Engineer: Which surface of the target does this nanobody cover? The target is glutathione peroxidase from Afipia, possibly just one domain of it.

Target sequence: MSDELPDRLSVDPNSPFYDEKVLSRDIGIRFKGVEKTNIEEYCVSEGWVRMAVGSAKDRHGNPVTMKFSGTVEPYFKS

Starting nanobody: QLQLVESGGGLVQPGGSLRLSCEASGWSAFVRYTGWYRQAPGKQRELVAFIDDDGSTEYADSVKGRFTISRDNAKNTVYLQMNSLRPEDTAIYYCAKALTPEAILDPPKGIWWGKGTPVTVSS

Co-folded model of the target and the binder:
Amino acid sequence: MSDELPDRLSVDPNSPFYDEKVLSRDIGIRFKGVEKTNIEEYCVSEGWVRMAVGSAKDRHGNPVTMKFSGTVEPYFKS
Amino acid sequence: QLQLVESGGGLVQPGGSLRLSCEASGWSAFVRYTGWYRQAPGKQRELVAFIDDDGSTEYADSVKGRFTISRDNAKNTVYLQMNSLRPEDTAIYYCAKALTPEAILDPPKGIWWGKGTPVTVSS
């Protein structure tokens, strides 16, 4: 694969958009122009991110998340 | 790439204290959960302490009240303060960082390891 960020990327190993090689890269994400560090999935073309909401956890100990619409700009920090 | 460097290990007498550091470089926005593990000779690697994205902490029963995990986000560093050390705490201590809390609790997917720092507790 080229050194490009995918349109959609997820931390969920059961997602078809999981890519461990990309996820370990030095990546930043801006959402609606603001740098975010709590994003668990993004999609640039559809214009959304998935983020944790509050302190709630699911049965696996992972945060409960929601989708939020807006402009997504993933980038390599270096 | 994500790189983890542990430091602070060494030789200490029973009842002593050590502070381990895990400094990370090459951070992804996605790799935000940290655990400290240890492995004694001939034993399985075991989780000792875990810090969640929101700063919540969990500990193995064998270290509760003696060990404290903490985080300095400005320095991309996680610490393990080890007090009242006992000979059974002797092990190689590893930090690990992960994509999810589940990856810390049930590795090996979505988790990256440091090289380890040895700790010896002996008189």
């Amino acid at each position: 694969m080229s050194d490009e960020l995918p349109d959609r990327l997820s931390v969920d190993p059961n997602s078809p958009f999981y890519d461990e090689k990309v996820l370990s890269r030095d990546i930043g994400i801006r959402f609606k122009g603001v740098e975010k560090t709590n994003i668990e999935e993004y999609c640039v073309s559809e214009g959304w991110v998935r983020m944790a909401v509050g302190s709630a956890k699911d049965r696996h100990g992972n945060p409960v998340t929601m989708k939020f619409s807006g402009t997504v700009e993933p980038y390599f920090k270096s | 790439q994500l790189q983890l460097v542990e430091s602070g290990g060494g030789l200490v007498q029973p009842g002593g204290s050590l502070r381990l550091s895990c400094e990370a470089s090459g951070w992804s926005a996605f790799v935000r959960y940290t655990g400290w593990y240890r492995q004694a000779p001939g034993k399985q690697r075991e989780l000792v302490a875990f810090i969640d994205d929101d700063g919540s902490t969990e500990y193995a029963d064998s270290v509760k009240g003696r060990f404290t995990i903490s985080r300095d986000n400005a320095k991309n560093t996680v610490y393990l303060q080890m007090n009242s050390l006992r000979p059974e705490d002797t092990a190689i201590y590893y930090c690990a960082k992960a994509l999810t809390p589940e990856a810390i609790l049930d590795p090996p997917k979505g988790i990256w390891w440091g090289k380890g720092t040895p700790v010896t507790v002996s008189s």

Analyst: It covers a hydrophobic patch that includes target Leu9, Val11, Leu23, Ile27 and Ile29, the neighbouring helical residues Glu20 and Ser24, and a loop from Lys57 to Pro63. Numbering is sequential along each chain, with no antibody scheme. All structures and binding effects here are predicted by a model, not measured in a laboratory. Each mutant is compared with the template, the best design so far.

Engineer: What does swapping binder Trp112 to Tyr do? This framework residue rests against target Glu20 and Ser24.

Analyst: The mutant ranks far worse and has no reliable pose. The smaller ring probably covers the helix less well.

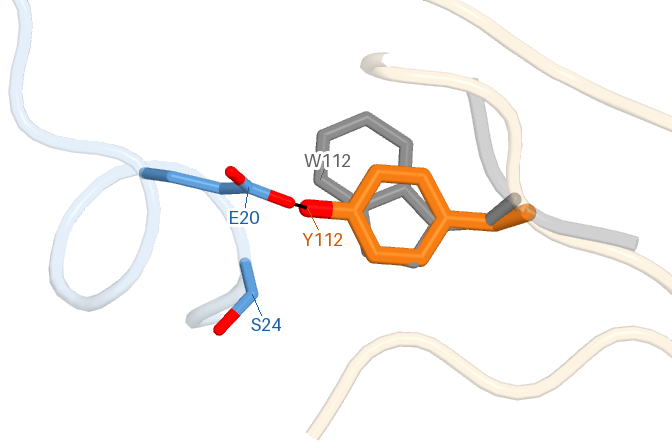
Binder Trp112 to Tyr, with the old side chain gray, the new one orange, and target Glu20 and Ser24 blue. Here and below, any dashes link polar atoms that lie close in one sampled model; the text goes by what most predictions agree on, which may be fewer bonds.

Engineer: Suppose Trp112 to Tyr comes with Trp27 to Phe and Glu102 to Pro. In CDR1, Trp27 grazes target Asp26, Ile27 and Lys77; in CDR3, Glu102 touches target His60 and hydrogen-bonds to Asn62.

Analyst: That also ranks far worse, with no dependable placement. The tyrosine swap is damaging enough alone, so the other two can't be judged.

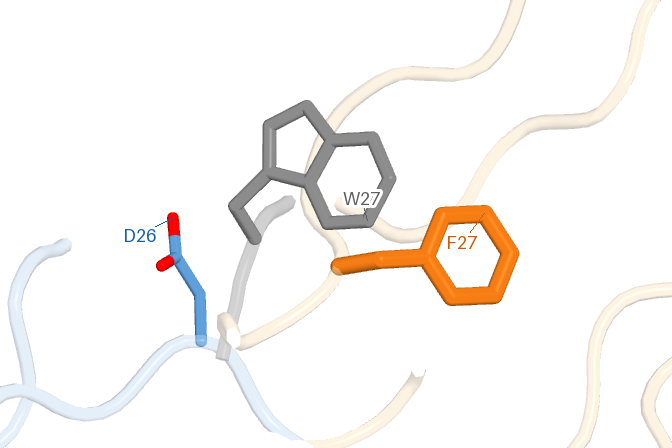
Binder Trp27 to Phe beside target Asp26.

Engineer: What about Gly26 to Lys, Phe30 to Trp and Gly110 to Tyr? In CDR1, Gly26 skims target Ser24 through Asp26, and Phe30 nestles among target Leu9, Val11, Leu23, Ile27, Ile29, Ile39 and Tyr42. In CDR3, Gly110's backbone hydrogen-bonds to target Glu20.

Analyst: Together they rank far worse, and the pose is uncertain. All three add bulk, so crowding is plausible, but no single swap can be blamed.

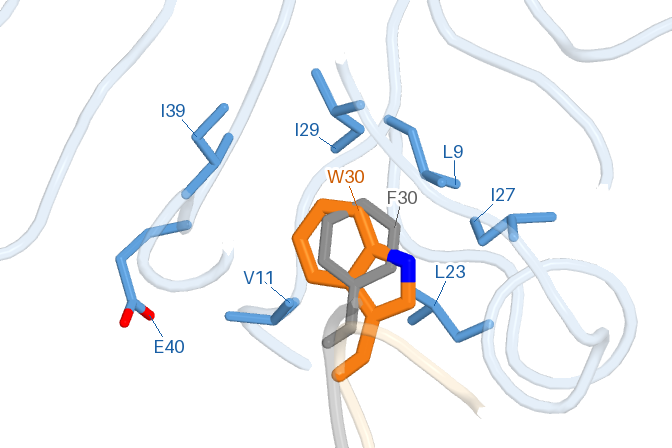
Binder Phe30 to Trp among target Leu9, Val11, Leu23, Ile27, Ile29 and Ile39.

Engineer: And Phe30 to Met alone, in that same pocket?

Analyst: It ranks worse, without a trustworthy pose. Methionine is hydrophobic too, which suggests that the pocket prefers the shape and rigidity of a phenyl ring.

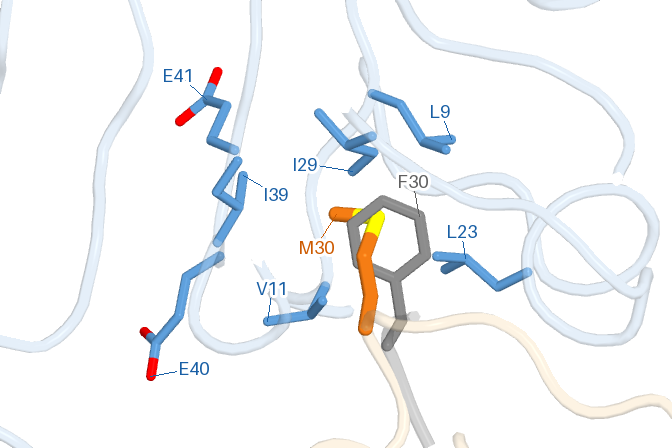
Binder Phe30 to Met among target Leu9, Val11, Leu23, Ile29 and Ile39.

Engineer: Take Gly26 to Asn, Thr100 to Asn and Trp112 to Lys. Gly26 and Trp112 lie by target Ser24, while Thr100 in CDR3 brushes target Val11 and Asn62.

Analyst: This mutant ranks far worse and can't be placed reliably. Losing the tryptophan ring may again matter, though the asparagines could contribute.

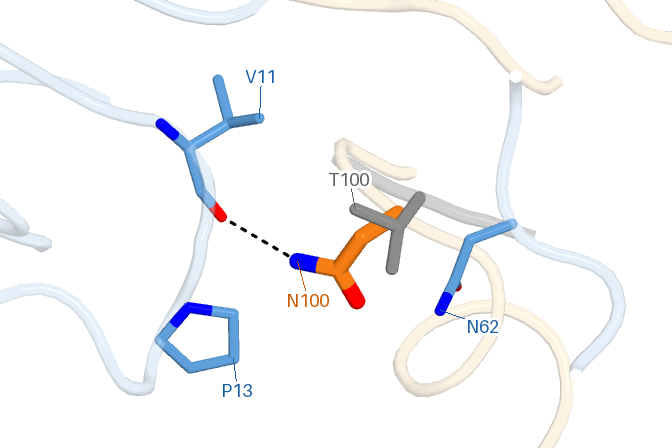
Binder Thr100 to Asn near target Val11, Pro13 and Asn62.

Engineer: How about Trp27 to Phe, Val31 to Ile and Glu102 to Arg? Trp27 lightly touches target Asp26, Val31 in CDR1 just reaches target Leu23, and Glu102 meets target His60 and Asn62.

Analyst: The combination ranks worse, so the start remains the template. No clear pose emerges. A positive charge may suit that basic target loop poorly, but its effect isn't isolated.

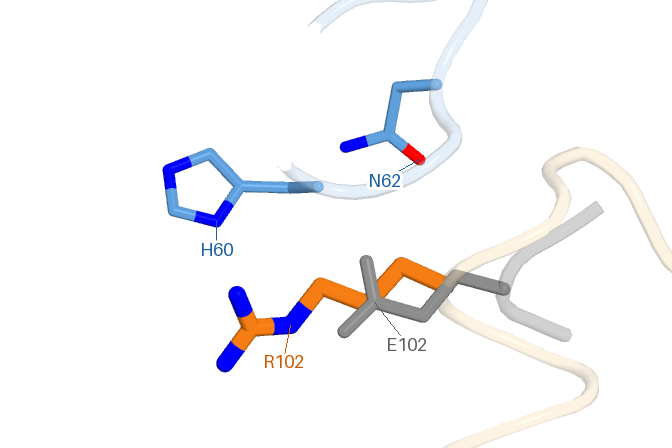
Binder Glu102 to Arg beside target His60 and Asn62.

Engineer: Leu105 in CDR3 has no lasting target contact. What happens with Leu105 to Arg?

Analyst: It ranks far better and becomes the template. The arginine only grazes target Gly61, and binder Phe30 loses touch with target Ile39, so the contacts don't explain the gain. Perhaps a charged side chain suits this position better than a greasy one.

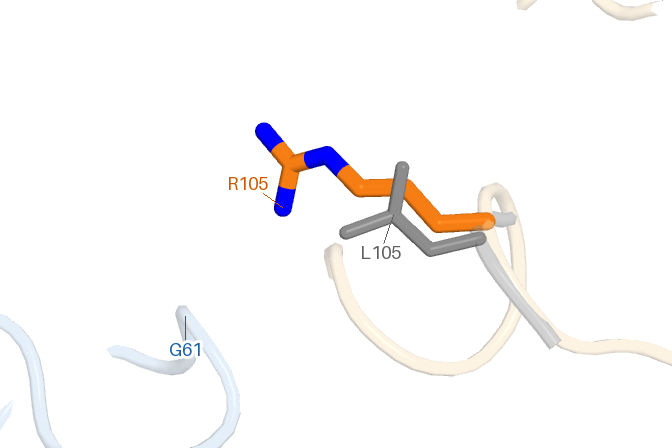
Binder Leu105 to Arg near target Gly61.

Engineer: On that template, what of Glu102 to Leu? The glutamate lies against target His60 and bonds to Asn62 through both side chain and backbone.

Analyst: The mutant ranks far worse. Leucine keeps the His60 contact and the backbone bond but lacks the side-chain hydrogen bond, so losing the carboxylate is the likely cost.

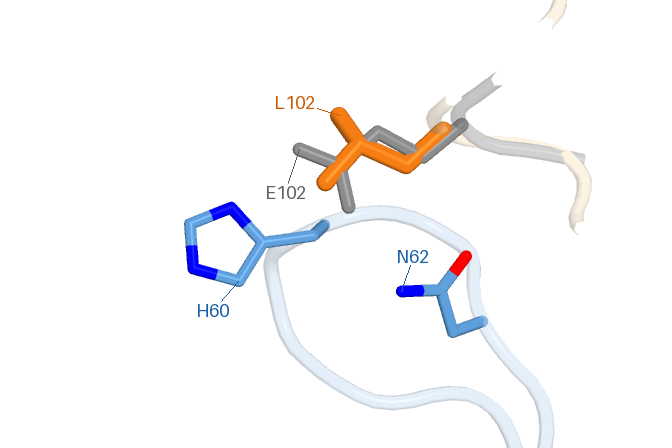
Binder Glu102 to Leu beside target His60 and Asn62.

Engineer: And Arg105 to Asn, where the arginine skims target Gly61?

Analyst: That ranks worse, and Arg105 stays. Asparagine makes no persistent contact. Polarity alone seems insufficient, so arginine's charge or length may matter.

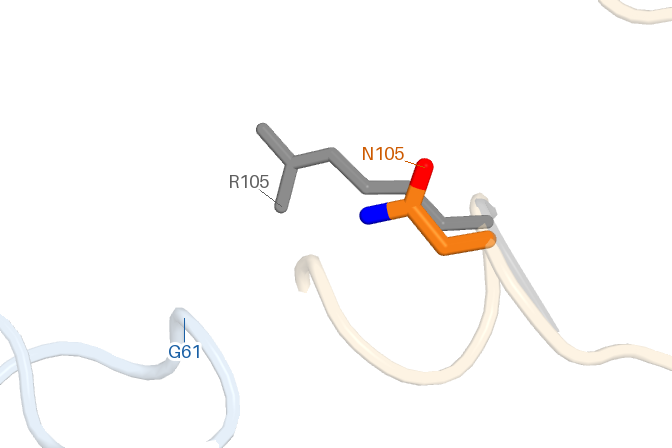
Binder Arg105 to Asn near target Gly61.

Engineer: Consider Ala29 to Ser, Phe30 to Arg and Arg32 to His, all in CDR1. Ala29 pairs backbones with target Ile27 and touches Ile29. Phe30 fills the pocket. Arg32 bonds to target Thr37's backbone, touches Asn38 and forms a salt bridge with Glu40.

Analyst: They rank far worse, with no credible pose. Burying a charge in the hydrophobic pocket is a likely problem, although the three effects can't be separated.

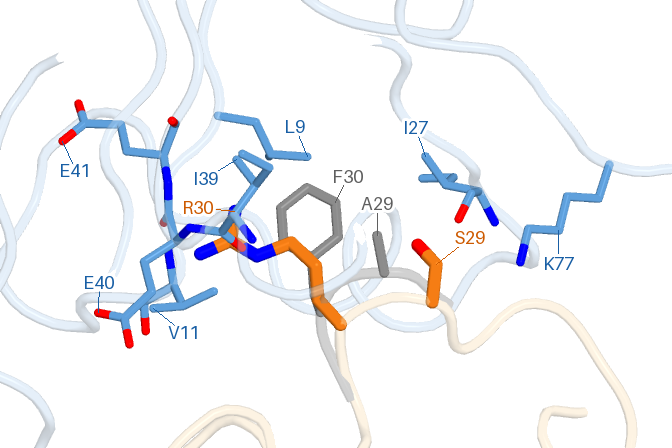
Binder Phe30 to Arg and Ala29 to Ser, overlaid on the template's pose, near target Leu9, Val11, Ile27 and Ile39.

Engineer: What about Trp27 to Tyr? Its backbone now hydrogen-bonds to target Asp26 and Ile27, and it leans on target Lys77.

Analyst: The ranking is about the same, and the template keeps Trp27. Tyrosine preserves the backbone bonds and drops the Lys77 contact, suggesting that the backbone matters more here than the choice of ring.

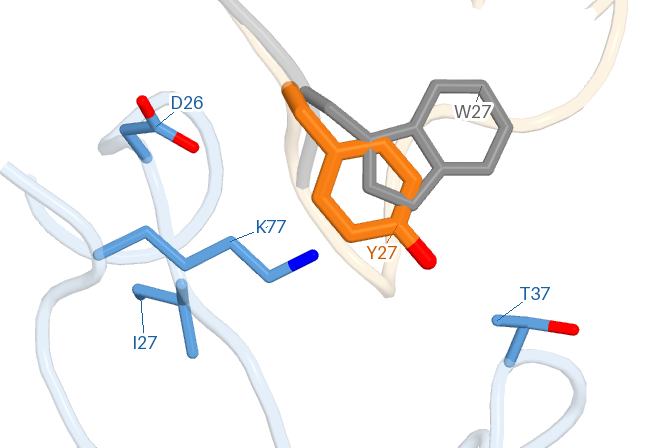
Binder Trp27 to Tyr with target Asp26, Ile27, Thr37 and Lys77.

Engineer: How does Arg32 to Leu fare, given the arginine's contacts with target Thr37, Asn38 and Glu40?

Analyst: It ranks better and joins Arg105 in the template. Leucine itself has no stable target contact. However, binder Ala29 gains a backbone bond to target Asn38 and a contact with Gly28, and binder Leu2 reaches target Ser24. Binder Ser28 loses its bonds to target Leu23 and Arg25, and Phe30 leaves target Tyr42. CDR1 may settle in a way that outweighs the lost salt bridge.

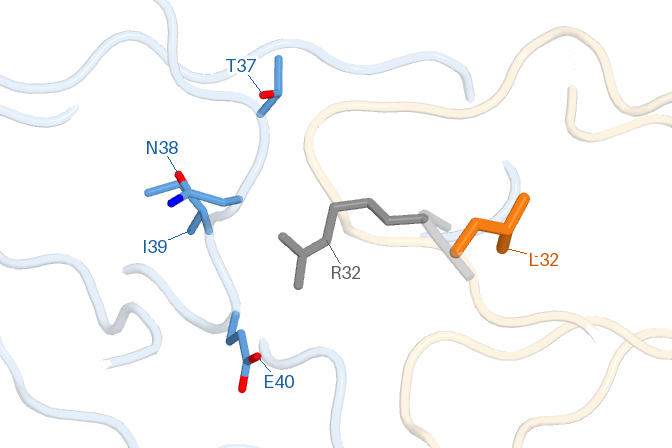
Binder Arg32 to Leu near target Thr37, Asn38, Ile39 and Glu40.

Engineer: Pro101 in CDR3 sits against target Gly61, Asn62 and Pro63. What does Pro101 to Leu give?

Analyst: A mutant that ranks far worse. Leucine keeps Gly61 and Asn62 but misses Pro63. Among other shifts, binder Glu102 comes off target His60, while binder Leu32 and Asp53 reach target Asn38. Proline's rigidity may help shape CDR3 in this particular pose.

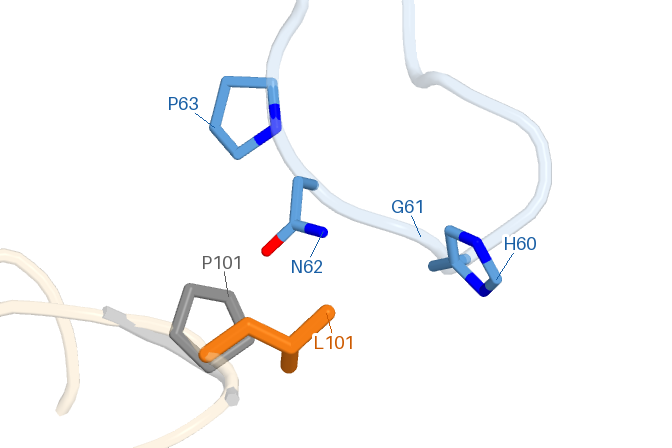
Binder Pro101 to Leu against target His60, Gly61, Asn62 and Pro63.

Engineer: And Ser28 to Met in CDR1, where serine touches target Ile27?

Analyst: It ranks far worse, leaving the pose unresolved. There is probably little room for a long side chain where the two backbones run so close.

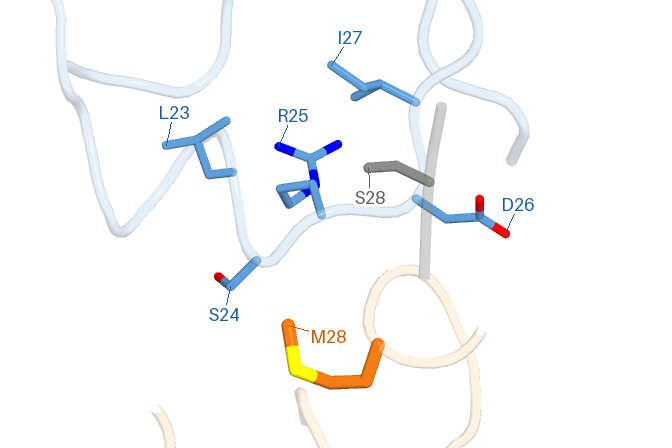
Binder Ser28 to Met, overlaid on the template's pose, beside target Leu23 through Ile27.

Engineer: What about Glu102 to Pro alone? The glutamate now hydrogen-bonds to both target His60 and Asn62.

Analyst: That ranks far worse. Proline touches target Gly61 and Asn62, while binder Pro101 loses both. Having neither a carboxylate nor a backbone NH, it presumably can't replace the hydrogen bonds.

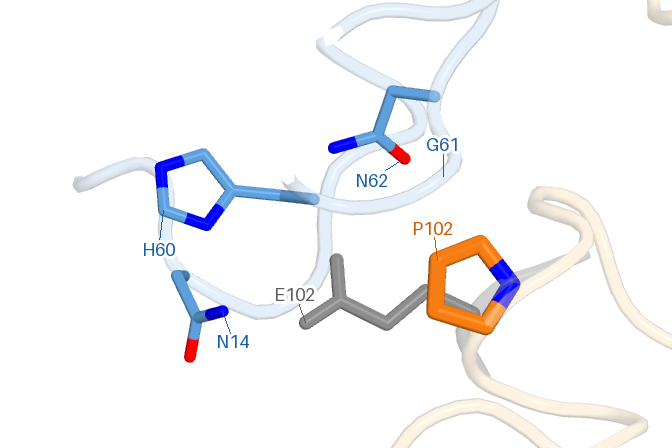
Binder Glu102 to Pro with target Asn14, His60, Gly61 and Asn62.

Engineer: And Glu102 to Leu on this template, starting from those same bonds?

Analyst: Again it ranks far worse. This time leucine holds no steady contact at all. Binder Gly110 gains a backbone bond to target Tyr18, and binder Leu2 leaves target Ser24. The target loop seems to favor a hydrogen-bonding partner here.

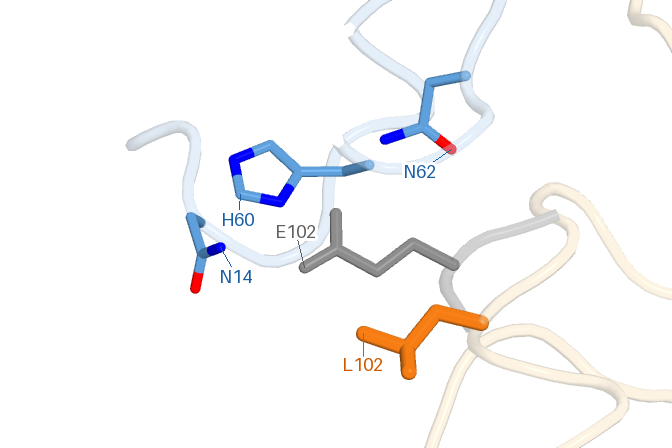
Binder Glu102 to Leu with target Asn14, His60 and Asn62.

Engineer: What happens with Leu32 to Arg, Pro101 to Leu and Lys109 to Thr? Leu32 has no regular partner, Pro101 lies on target Gly61 through Pro63, and Lys109 in CDR3 touches target Pro13 and bonds to Asn14.

Analyst: The mutant ranks better and becomes the template. The pose shifts: Arg32 now meets target Pro63, close to the like charge of Lys57. Leu101 touches target Gly61 and Asn62, and Thr109 touches target Pro13 and Tyr18. Binder Ala29 trades target Gly28 for Ile39, and Phe30 adds target Glu40 and Tyr42, while binder Leu2 and Val31 lose some packing. Taken singly, Arg32 and Leu101 each rank below the residue they replace, so the benefit may depend on the combination and its new pose. Thr109 is never tested alone and can't take the credit.

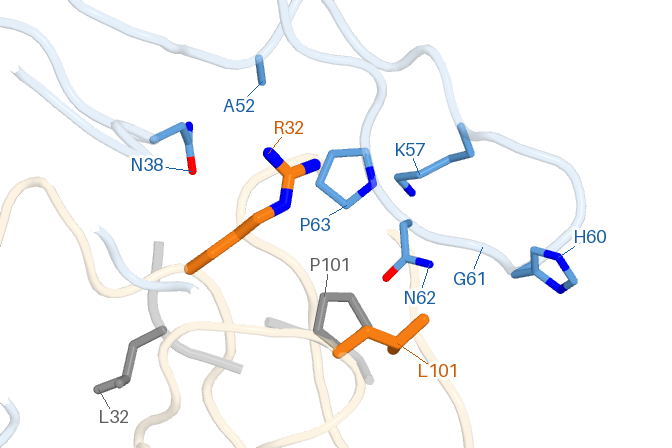
Binder Pro101 to Leu and Leu32 to Arg near target Asn38, Lys57 and His60 through Pro63.

Engineer: Which design is best overall?

Analyst: That one, which ranks far better than the start and has a confidently predicted interface. It carries Pro101 to Leu, Leu105 to Arg and Lys109 to Thr, with Arg32 restored.

Final sequence: QLQLVESGGGLVQPGGSLRLSCEASGWSAFVRYTGWYRQAPGKQRELVAFIDDDGSTEYADSVKGRFTISRDNAKNTVYLQMNSLRPEDTAIYYCAKALTLEAIRDPPTGIWWGKGTPVTVSS

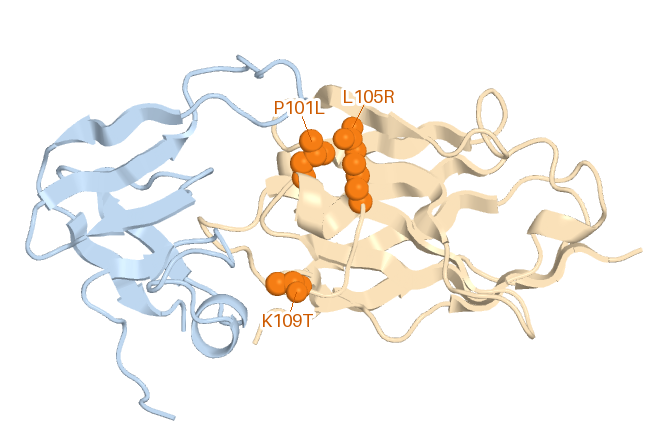
The whole final complex, with the target pale blue, the binder pale orange and side chains that differ from the start as orange spheres.

Engineer: So what does this target want from a binder?

Analyst: The predictions favor Phe30 in the target's hydrophobic pocket, with small Ser28 and Ala29 beside it so that CDR1 can pair backbones with the target. They favor Trp112's broad ring on the target helix, and arginine over leucine or asparagine at binder position 105, for reasons the contacts leave open. In the final model, acidic Asp52 and Asp54 of CDR2 pair with target Lys57, and binder Leu99 covers target Val11 and Leu23, though no swap tests these.

They also favor keeping binder Glu102, since every mutant replacing it ranks worse, even though it isn't among the final pose's contacts. The swaps to avoid are those that replace Phe30, enlarge Ser28, shrink Trp112 or make position 102 nonpolar. Binder positions 32 and 101 appear to depend on context, so they are best judged together with position 109.